# Mutating an antibody Fv against acylphosphatase

Target, acylphosphatase (residues given without a prefix): MIGSHISIYGEVQGSGFRSWAKEESLKLNLSGWARKASDGSIEIFVQGEQESVNSFISLCWDGPSFAHVDDVLAQDGQHDEGLVGFEIY

Starting Fv (heavy chain H: and light chain L:, each numbered sequentially): VH: DVQLVESGGGLVQPGGSLRLSCTVSGITSGKYSVTWVRQAPGKGLEYIGYIDPSSSASYADSVKGRFTISKDTSKNTVYLQMNSLRAEDTAVYYCARGQKNYVSFSLWGQGTLVTVSS VL: DIQMTQSPSTLSASVGDRVTITCQSSQNLGLLNSLSWYQQKPGKAPKLLIYWASSLQSGVPSRFSGSGSGTEFTLTISSLQPDDFATYYCAGGNDYSPLTFGQGTKLEIK

The predicted pose of the binder on its target:
């Protein structure tokens, strides 16, 4: 069980990215959250099995069809046992 | 169809300066990262430095104080300014993209040769 | 800083052989196992093979595999092909230390 904080850069806000992230996280049995950031990026936290977290990060380079991803930065994040499911903020 | 193209390599004398460019195609927001990696003739790969999506740069100890990385977001171009060049800086210089923190560089340019010689 | 030590430095092998190359880091590479493997042929840029220690990059043949965690990692080629004669590099980093490459392993035809 590991966690990751992910920042998605590009033309990504208003693209359905957070809803897409929720859908993909649920397919991978991940819990977490997504939000818009003031700098135009999307911030995502996911936690779960290492291979599922890694797969999710790889998928973020593609994103939903209306997004144009310029960069994905991911770093280790602390697991949050109080977090179940995936919340969009 | 994302591509990286390095340019600006050449012959320079010790103590001289040279500016390399890395042009990144397919960028829309100016918020992207680039890593510089070099390879001396017949030697291994060496990390040089990194510029993040917010244009903050970091450097390997071997070049800190002599090299500067900057970005022109209007041209989707990253620059490597090399000052006080030494013979040991002779190398092919690559720019690469991917997750620096997790070391997964899936995209590399073809490299540009810098020769530092009297 | 992290030091990445590869072994062996040179490996001679024949087509069809199973080969292994190891990479040892001086520090733990974090929970995501931030280690990658690259193949490089003379005059060409490096090509990513494996990321996060064991994930196969798209388009890389399945005879390549990676394993390991923490400080010790292995690249395996299950059945060596003529196209696989090249130099191989590991690279590793974590949130606290700069990216570092191993010194390389040259894989030569026997």
């Amino acid at each position: 069980m590991i966690g990751s904080h992910i920042s998605i850069y590009g033309e990504v806000q208003g693209s359905g990215f957070r809803s897409w992230a929720k859908e993909e996280s649920l397919k991978l049995n991940l819990s977490g959250w997504a939000r818009k950031a003031s700098d135009g990026s999307i911030e995502i936290f996911v936690q779960g099995e290492q291979e599922s977290v890694n797969s999710f990060i790889s998928l973020c380079w593609d994103g939903p069809s209306f997004a144009h991803v310029d960069d994905v930065l991911a770093q280790d994040g602390q697991h949050d046992e109080g977090l179940v499911g995936f919340e969009i903020y | 169809d994302v591509q990286l193209v390095e340019s600006g390599g050449g012959l320079v004398q010790p103590g001289g300066s040279l500016r390399l460019s890395c042009t990144v195609s397919g960028i829309t927001s100016g918020k992207y990262s680039v890593t510089w990696v070099r390879q001396a003739p017949g030697k291994g790969l060496e990390y040089i430095g990194y510029i993040d999506p917010s244009s903050s740069a970091s450097y390997a100890d071997s070049v800190k104080g002599r090299f500067t990385i900057s970005k022109d977001t209007s041209k989707n171009t990253v620059y490597l300014q090399m000052n006080s060049l030494r013979a040991e800086d002779t190398a092919v210089y690559y720019c690469a993209r991917g997750q620096k923190n997790y070391v997964s560089f899936s995209l590399w340019g073809q490299g540009t040769l810098v020769t530092v010689s009297s | 800083d992290i030091q990445m030590t590869q072994s062996p430095s040179t490996l001679s092998a024949s087509v069809g052989d199973r080969v292994t190359i190891t990479c040892q880091s001086s520090q733990n590479l974090g929970l995501l196992n931030s280690l990658s493997w690259y193949q490089q042929k003379p005059g060409k840029a490096p090509k990513l093979l494996i990321y996060w220690a064991s994930s196969l990059q798209s388009g890389v043949p399945s005879r390549f595999s990676g394993s390991g965690s923490g400080t010790e990692f292995t690249l395996t080629i299950s059945s060596l092909q003529p196209d696989d004669f090249a130099t191989y590099y590991c690279a590793g980093g974590n949130d606290y230390s700069p990216l570092t490459f191993g010194q390389g392993t040259k894989l030569e035809i026997k």

All structures, and all verdicts on whether a mutation helped, hurt or preserved binding, were computed rather than measured.

## Round 1: H:Y32->Q

What H:Y32->Q produced was much weaker predicted binding. This CDR-H1 tyrosine had only grazed target D70 and D71, yet with glutamine the complex could not be modelled reliably. Such light contacts do not explain the loss, though the aromatic ring may have supported the loop's shape. The starting design remained the baseline.

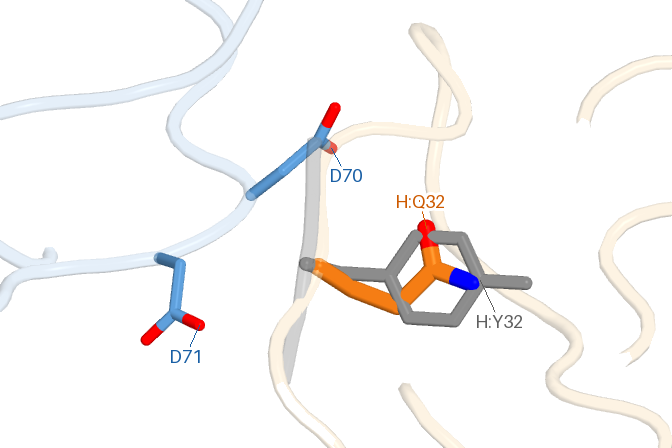
H:Y32->Q near target D70 and D71, with the old side chain gray, the new one orange and target residues blue. Throughout, dashed lines are the polar contacts of just the one model drawn; the description keeps to bonds found in a majority of the models.

## Round 2: H:T28->S

With H:T28->S, the modelled association with the target seemed to hold. In CDR-H1, threonine lay against E11 and H68 and hydrogen-bonded to D70 through both backbone and side chain. Serine, which keeps the hydroxyl but lacks the methyl, preserved these contacts and added a hydrogen bond to H68. That brought no clear benefit, so threonine stayed.

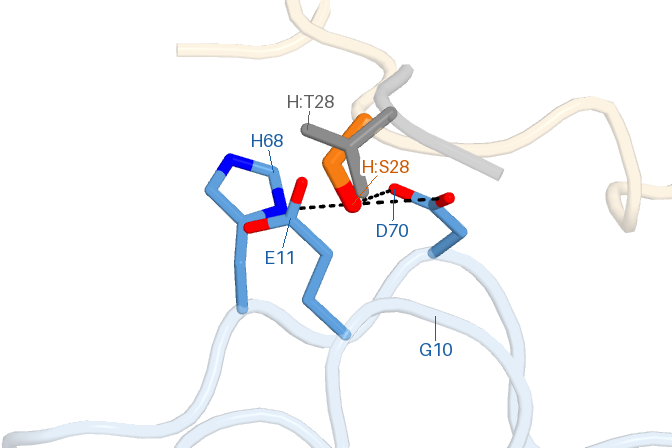
H:T28->S with target G10, E11, H68 and D70.

## Round 3: H:Q99->M

Quick pass on H:Q99->M: it seemed to help predicted binding. The CDR-H3 glutamine had rested against W61, on a target helix. Methionine kept that contact and gained a backbone hydrogen bond to W61. Its flexible, nonpolar side chain probably suited the indole ring better than a polar amide did. This variant became the baseline.

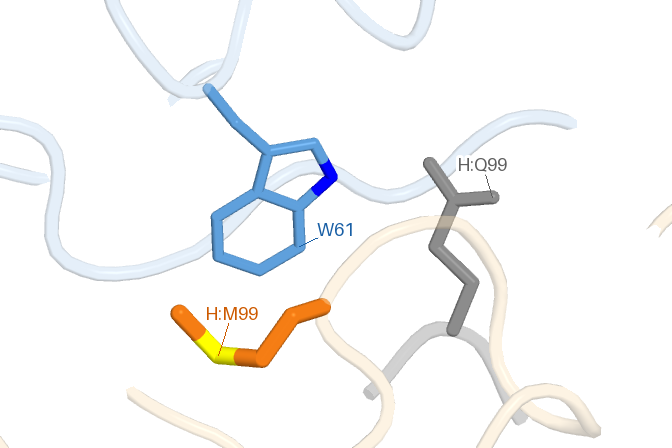
H:Q99->M beside target W61, with the old binder laid onto the new pose.

## Round 4: H:P53->R

What H:P53->R yielded was a steep fall in predicted binding. The CDR-H2 proline had nestled against Y9, D71 and L73 on the target's strands, whereas the arginine variant had no dependable pose. A long, charged side chain probably could not fit where the compact ring had sat. Proline was retained.

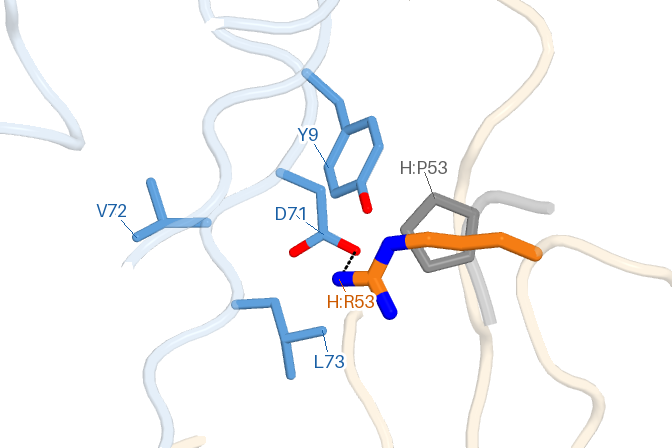
H:P53->R with target Y9, D71, V72 and L73.

## Round 5: H:R97->Q

With H:R97->Q, the computed association seemed to deteriorate sharply. This CDR-H3 arginine had formed a salt bridge with D71 and a hydrogen bond to the backbone of D70. Neutral glutamine kept only the hydrogen bond. Elsewhere, H:P53 lost its packing against D71, H:M99 its packing against W61, and L:D95 its bond to the D76 backbone, suggesting that the charge pair steadied the wider interface. The baseline stood.

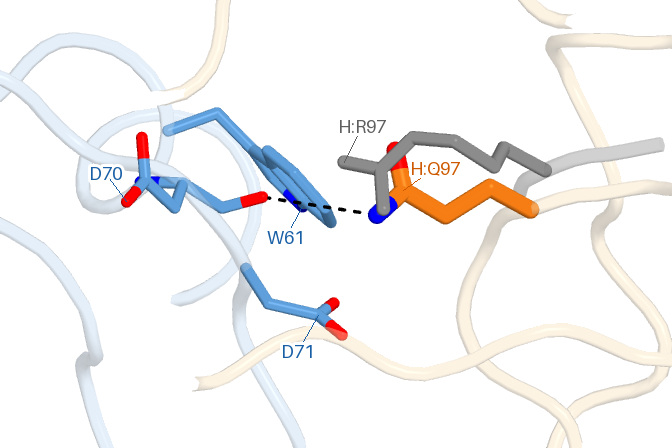
H:R97->Q with target W61, D70 and D71.

## Round 6: H:R97->T

In brief, H:R97->T seemed to hurt predicted binding badly. No trustworthy pose emerged, so there were no new contacts to inspect. Threonine is short and uncharged, and presumably could not replace arginine's links to D70 and D71. As with glutamine, the result pointed to a need for positive charge within reach of D71. Arginine stayed.

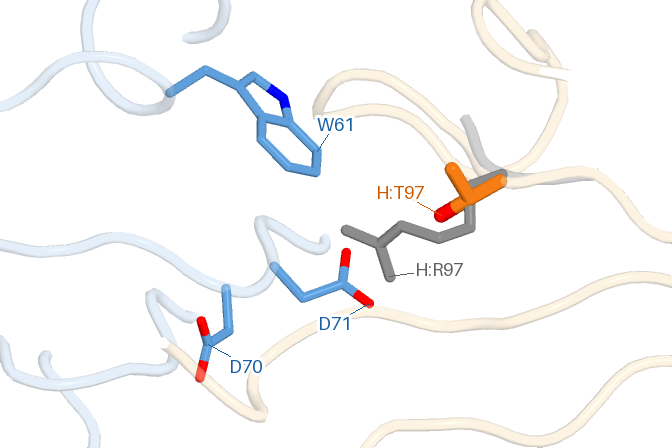
H:R97->T laid onto the earlier design's pose, with target W61, D70 and D71.

## Round 7: H:V103->A

What H:V103->A produced was tighter predicted binding. Neither valine nor alanine made a lasting target contact at this CDR-H3 position, so direct contacts do not explain the gain. Removing a branched side chain may have let the loop settle more comfortably. The mutation joined H:Q99->M in the baseline.

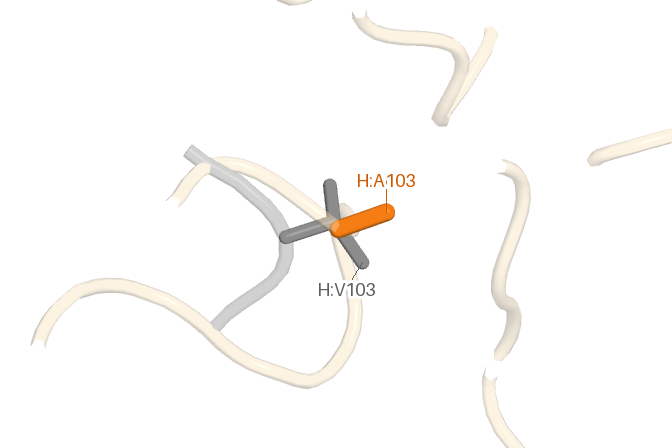
H:V103->A, with no target residue close enough to be drawn.

## Round 8: H:G26->L/H:Y32->N

With H:G26->L/H:Y32->N, the modelled association seemed to worsen greatly. In the baseline, H:G26 only brushed H68 and D70, and leucine brushed just D70. Asparagine, like the tyrosine before it, skimmed D70 and D71. These small differences in CDR-H1 explain little, and neither mutation could be blamed alone, although replacing H:Y32 had also been costly in round 1. Both were discarded.

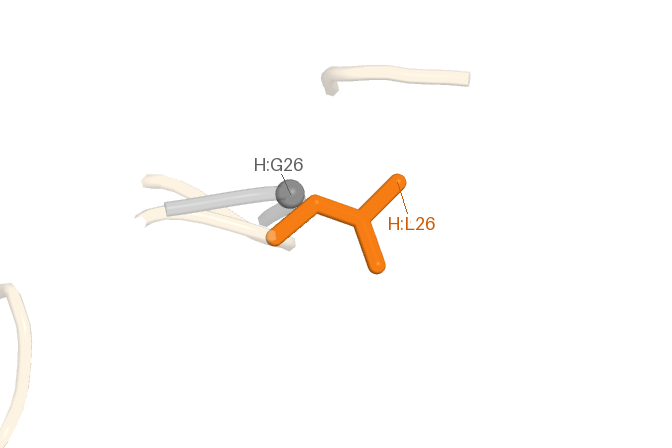
H:G26->L, with no target residue near enough to show.

## Round 9: H:T28->F

Quick pass on H:T28->F: it seemed to hurt predicted binding. In this baseline, the threonine side chain hydrogen-bonded to both H68 and D70. Phenylalanine still lay against E11 and H68 and kept the backbone bond to D70, but lost both side-chain bonds. H:N101 also lost its bond to the A74 backbone. A bulky nonpolar ring was probably a poor match for this polar patch, and it was not kept.

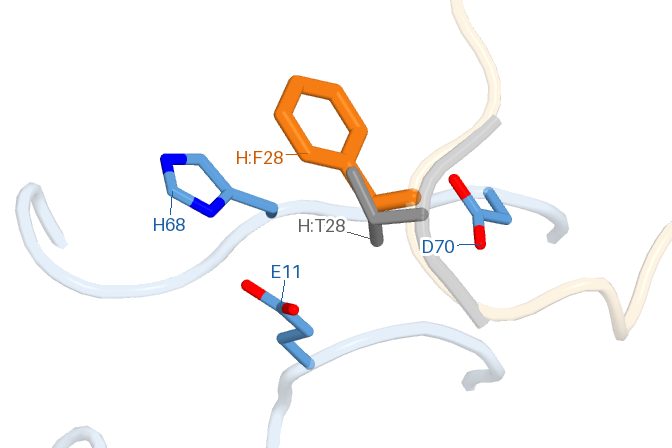
H:T28->F with target E11, H68 and D70.

## Round 10: H:T28->L

What H:T28->L gave was far weaker computed binding. Threonine's contacts with E11, H68 and D70 disappeared, leucine found no stable partner, and the binder adopted a different pose. Together with the phenylalanine result, this suggested that purely hydrophobic side chains were unwelcome beside these acidic residues. The baseline was unchanged.

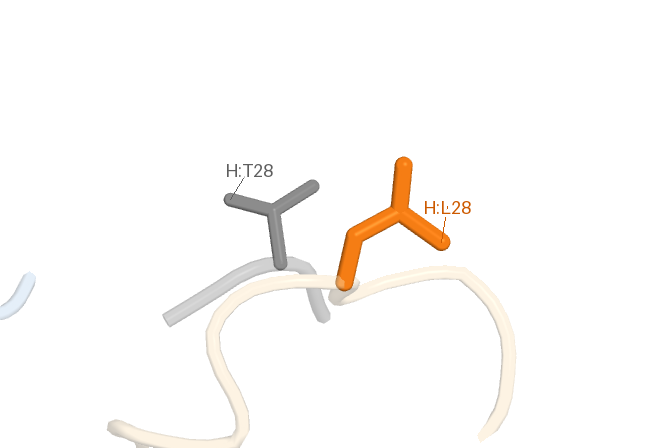
H:T28->L, with the old binder laid onto the new pose and no target residue close enough to draw.

## Round 11: H:N101->D

With H:N101->D, the predicted association seemed to deteriorate severely. The CDR-H3 asparagine had hydrogen-bonded to the backbone of A74, on a target strand, while aspartate made no persistent contact. A likely reason is that an amide can donate a hydrogen bond and a carboxylate cannot.

Packing was also lost between H:M99 and I57, H:Y102 and A74, and L:L32 and I2. A backbone bond from H:M99 to W61 and a contact between L:L32 and Q75 appeared but did not compensate. Asparagine stayed.

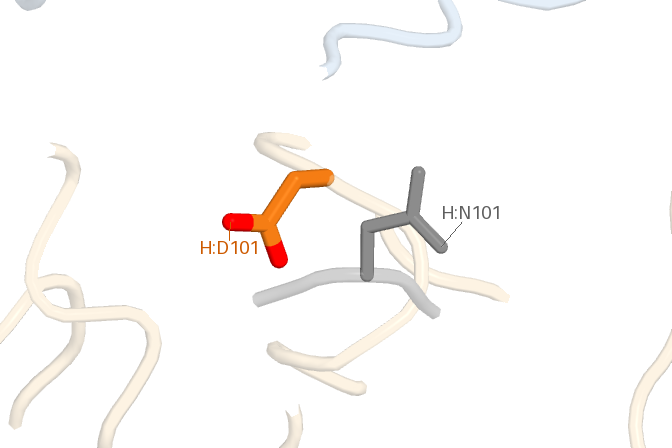
H:N101->D, with the old binder laid onto the new pose and no target residue within drawing range.

## Round 12: L:L31->Y/L:L32->P

In short, L:L31->Y/L:L32->P seemed to do great harm to predicted binding. Both CDR-L1 leucines had leaned on I2, and L:L31 also made a backbone hydrogen bond to D76. The variant sat differently, with its tyrosine against target Y89 and its proline against target W33. Added bulk, a constrained backbone or both may have spoiled the hydrophobic fit around I2. The pair was dropped.

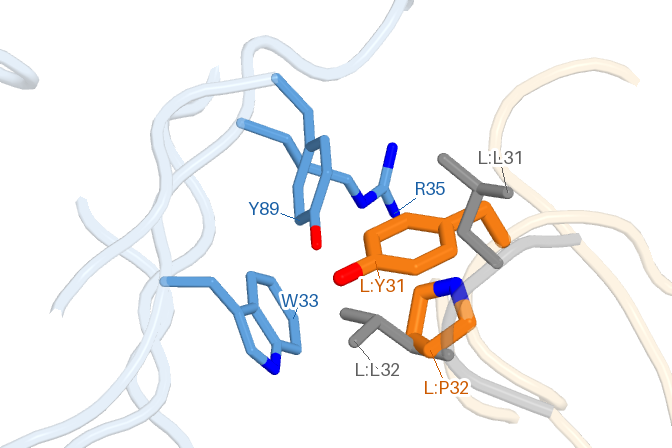
L:L31->Y/L:L32->P with target W33, R35 and Y89, the old binder laid onto the new pose.

## Round 13: H:T28->S

What H:T28->S produced on the current baseline was weaker predicted binding. Serine reproduced threonine's packing against E11 and H68 and its hydrogen bonds to H68 and D70, so the contacts offered no explanation. The same mutation had been neutral before the CDR-H3 changes, a reminder that an outcome may depend on the surrounding sequence. Threonine remained.

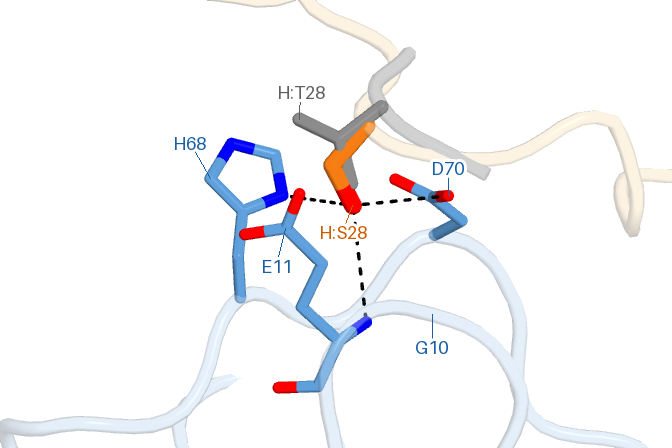
H:T28->S beside target G10, E11, H68 and D70.

## Round 14: H:T28->K/L:S55->T

With H:T28->K/L:S55->T, the modelled association seemed to improve. Lysine gave up threonine's side-chain hydrogen bonds but kept the packing against E11 and H68 and the backbone bond to D70. Nearby, H:G26 regained a backbone bond to H68. In CDR-L2, neither L:S55 nor its replacement engaged the target consistently.

A positive charge near E11 and D70 might explain why this variant fared better than the phenylalanine one, which also lacked the hydroxyl. However, neither mutation was tested alone, so the credit belonged to the pair. Both entered the baseline.

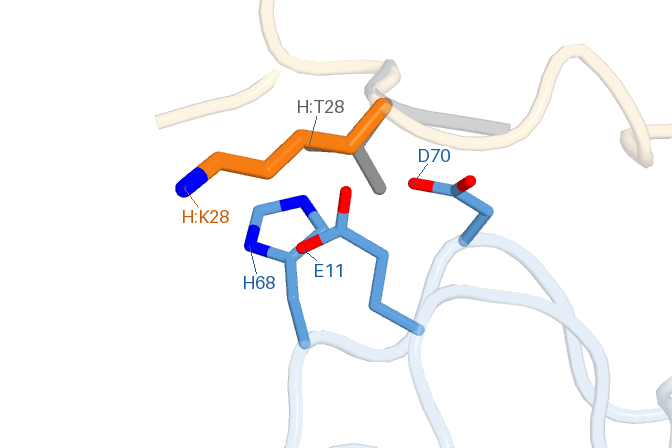
H:T28->K with target E11, H68 and D70.

## Round 15: H:Y102->F

Quick pass on H:Y102->F: it seemed binding-neutral in the prediction. The CDR-H3 tyrosine rested on A74, and phenylalanine kept that contact while also reaching I57. The hydroxyl thus appeared dispensable, but the extra nonpolar contact brought no clear gain. The baseline kept tyrosine.

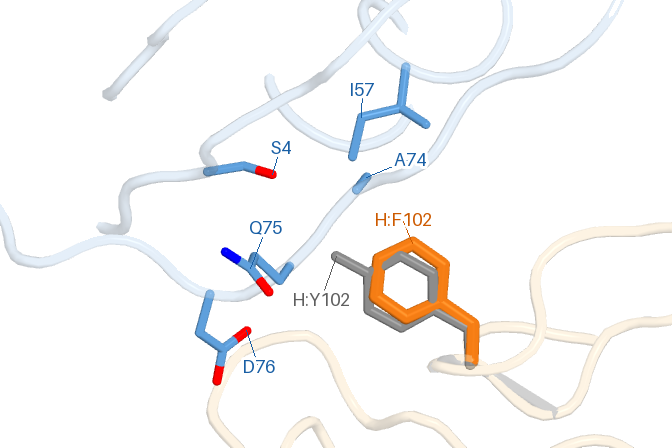
H:Y102->F with target S4, I57, A74, Q75 and D76.

## Round 16: H:S29->K

What H:S29->K yielded was essentially unaltered predicted binding. The CDR-H1 serine sat against G10 and bonded to D70 through backbone and side chain. Lysine kept the G10 contact and the backbone bond and reached E11, but the side-chain bond was lost, as was the packing of H:P53 against D71. Attraction to E11 may have offset those losses. The mutation was not carried forward.

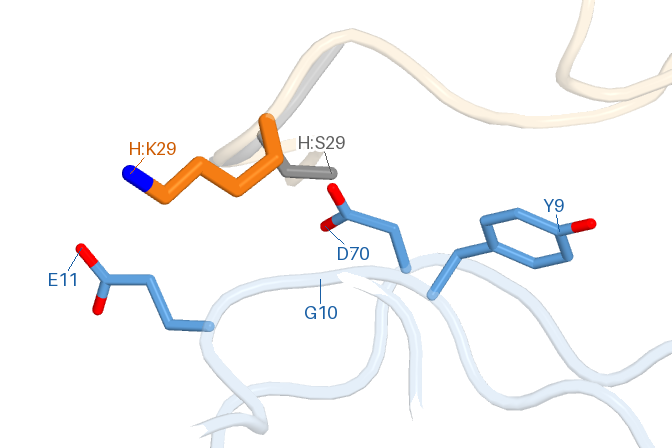
H:S29->K with target Y9, G10, E11 and D70.

## Round 17: H:Y102->F/L:L32->V

With H:Y102->F/L:L32->V, the computed association seemed to hold. Phenylalanine again added I57 to the A74 contact. In CDR-L1, the shorter valine exchanged leucine's packing against I2 for glancing contacts with I2, Q50 and N54. Since H:Y102->F alone had been neutral, valine appeared to be tolerated too. Neither was adopted.

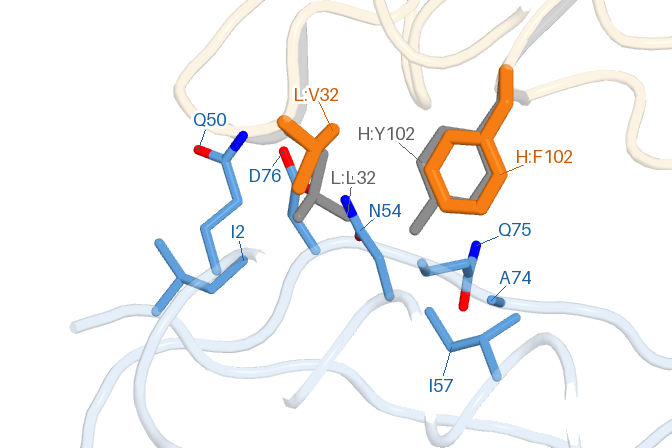
H:Y102->F/L:L32->V with target residues including I2, Q50, N54, I57 and A74.

## Round 18: H:I27->V/H:P53->G

Put briefly, H:I27->V/H:P53->G seemed to hurt predicted binding severely. In CDR-H1, valine lay against D70 as isoleucine had. Glycine, however, lost proline's contacts with Y9, D71 and L73, and H:R97 lost its salt bridge to D71 while coming to rest against W61. This made the missing proline ring the likelier cause, although the mutations were not separated. The baseline stood.

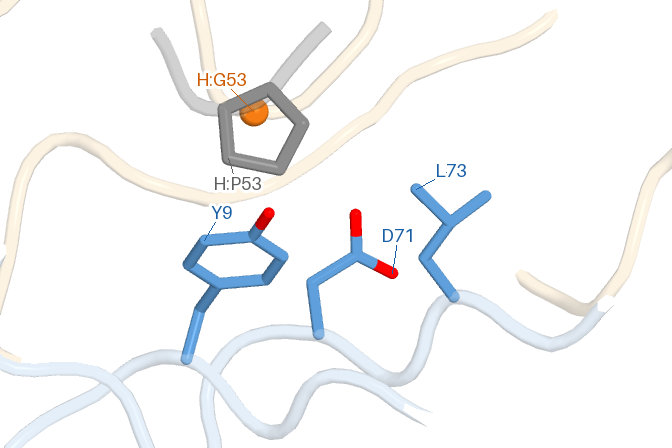
H:P53->G with target Y9, D71 and L73.

## The final design and what the target favors

The best design was the baseline from round 14, carrying H:T28->K/H:Q99->M/H:V103->A/L:S55->T. It was predicted to bind far better than the starting Fv, and its interface was modelled with confidence.

Final sequence: VH: DVQLVESGGGLVQPGGSLRLSCTVSGIKSGKYSVTWVRQAPGKGLEYIGYIDPSSSASYADSVKGRFTISKDTSKNTVYLQMNSLRAEDTAVYYCARGMKNYASFSLWGQGTLVTVSS VL: DIQMTQSPSTLSASVGDRVTITCQSSQNLGLLNSLSWYQQKPGKAPKLLIYWASTLQSGVPSRFSGSGSGTEFTLTISSLQPDDFATYYCAGGNDYSPLTFGQGTKLEIK

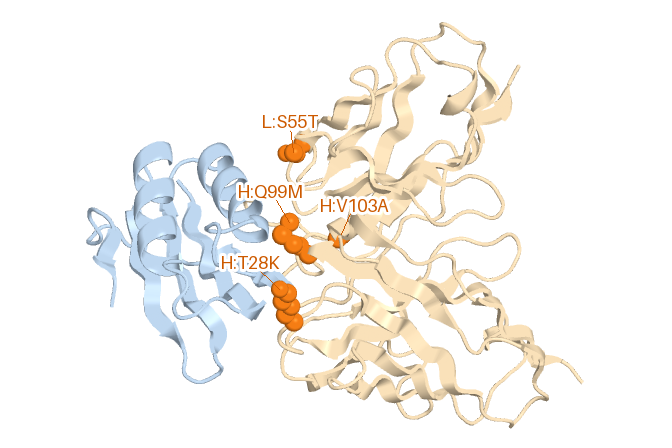
The final complex, with the target pale blue, the binder pale orange and side chains that differ from the start as orange spheres.

The predictions favored a binder anchored on the acidic strand residues D70 and D71. That meant arginine at H:97 for the salt bridge, hydrogen bonds from H:K28, H:S29 and H:S33, and a compact proline at H:53 against Y9, D71 and L73. At H:28 they favored threonine or, alongside L:T55, lysine.

Further along the interface, they preferred nonpolar methionine at H:99 against I57 and W61, and asparagine at H:101 for the A74 backbone. Either tyrosine or phenylalanine served at H:102, and small alanine beat valine at H:103. The light chain supplied aliphatic L:L31 and L:L32 at I2, while L:W52 against N54 and I57 and L:D95 against Q75 and D76 were never varied.

The predictions argued against neutralizing H:R97, putting large hydrophobic residues at H:28 or aspartate at H:101, and replacing the CDR-L1 leucines with tyrosine and proline together. Every variant lacking H:P53 or H:Y32 also fared much worse, even though that tyrosine scarcely met the target.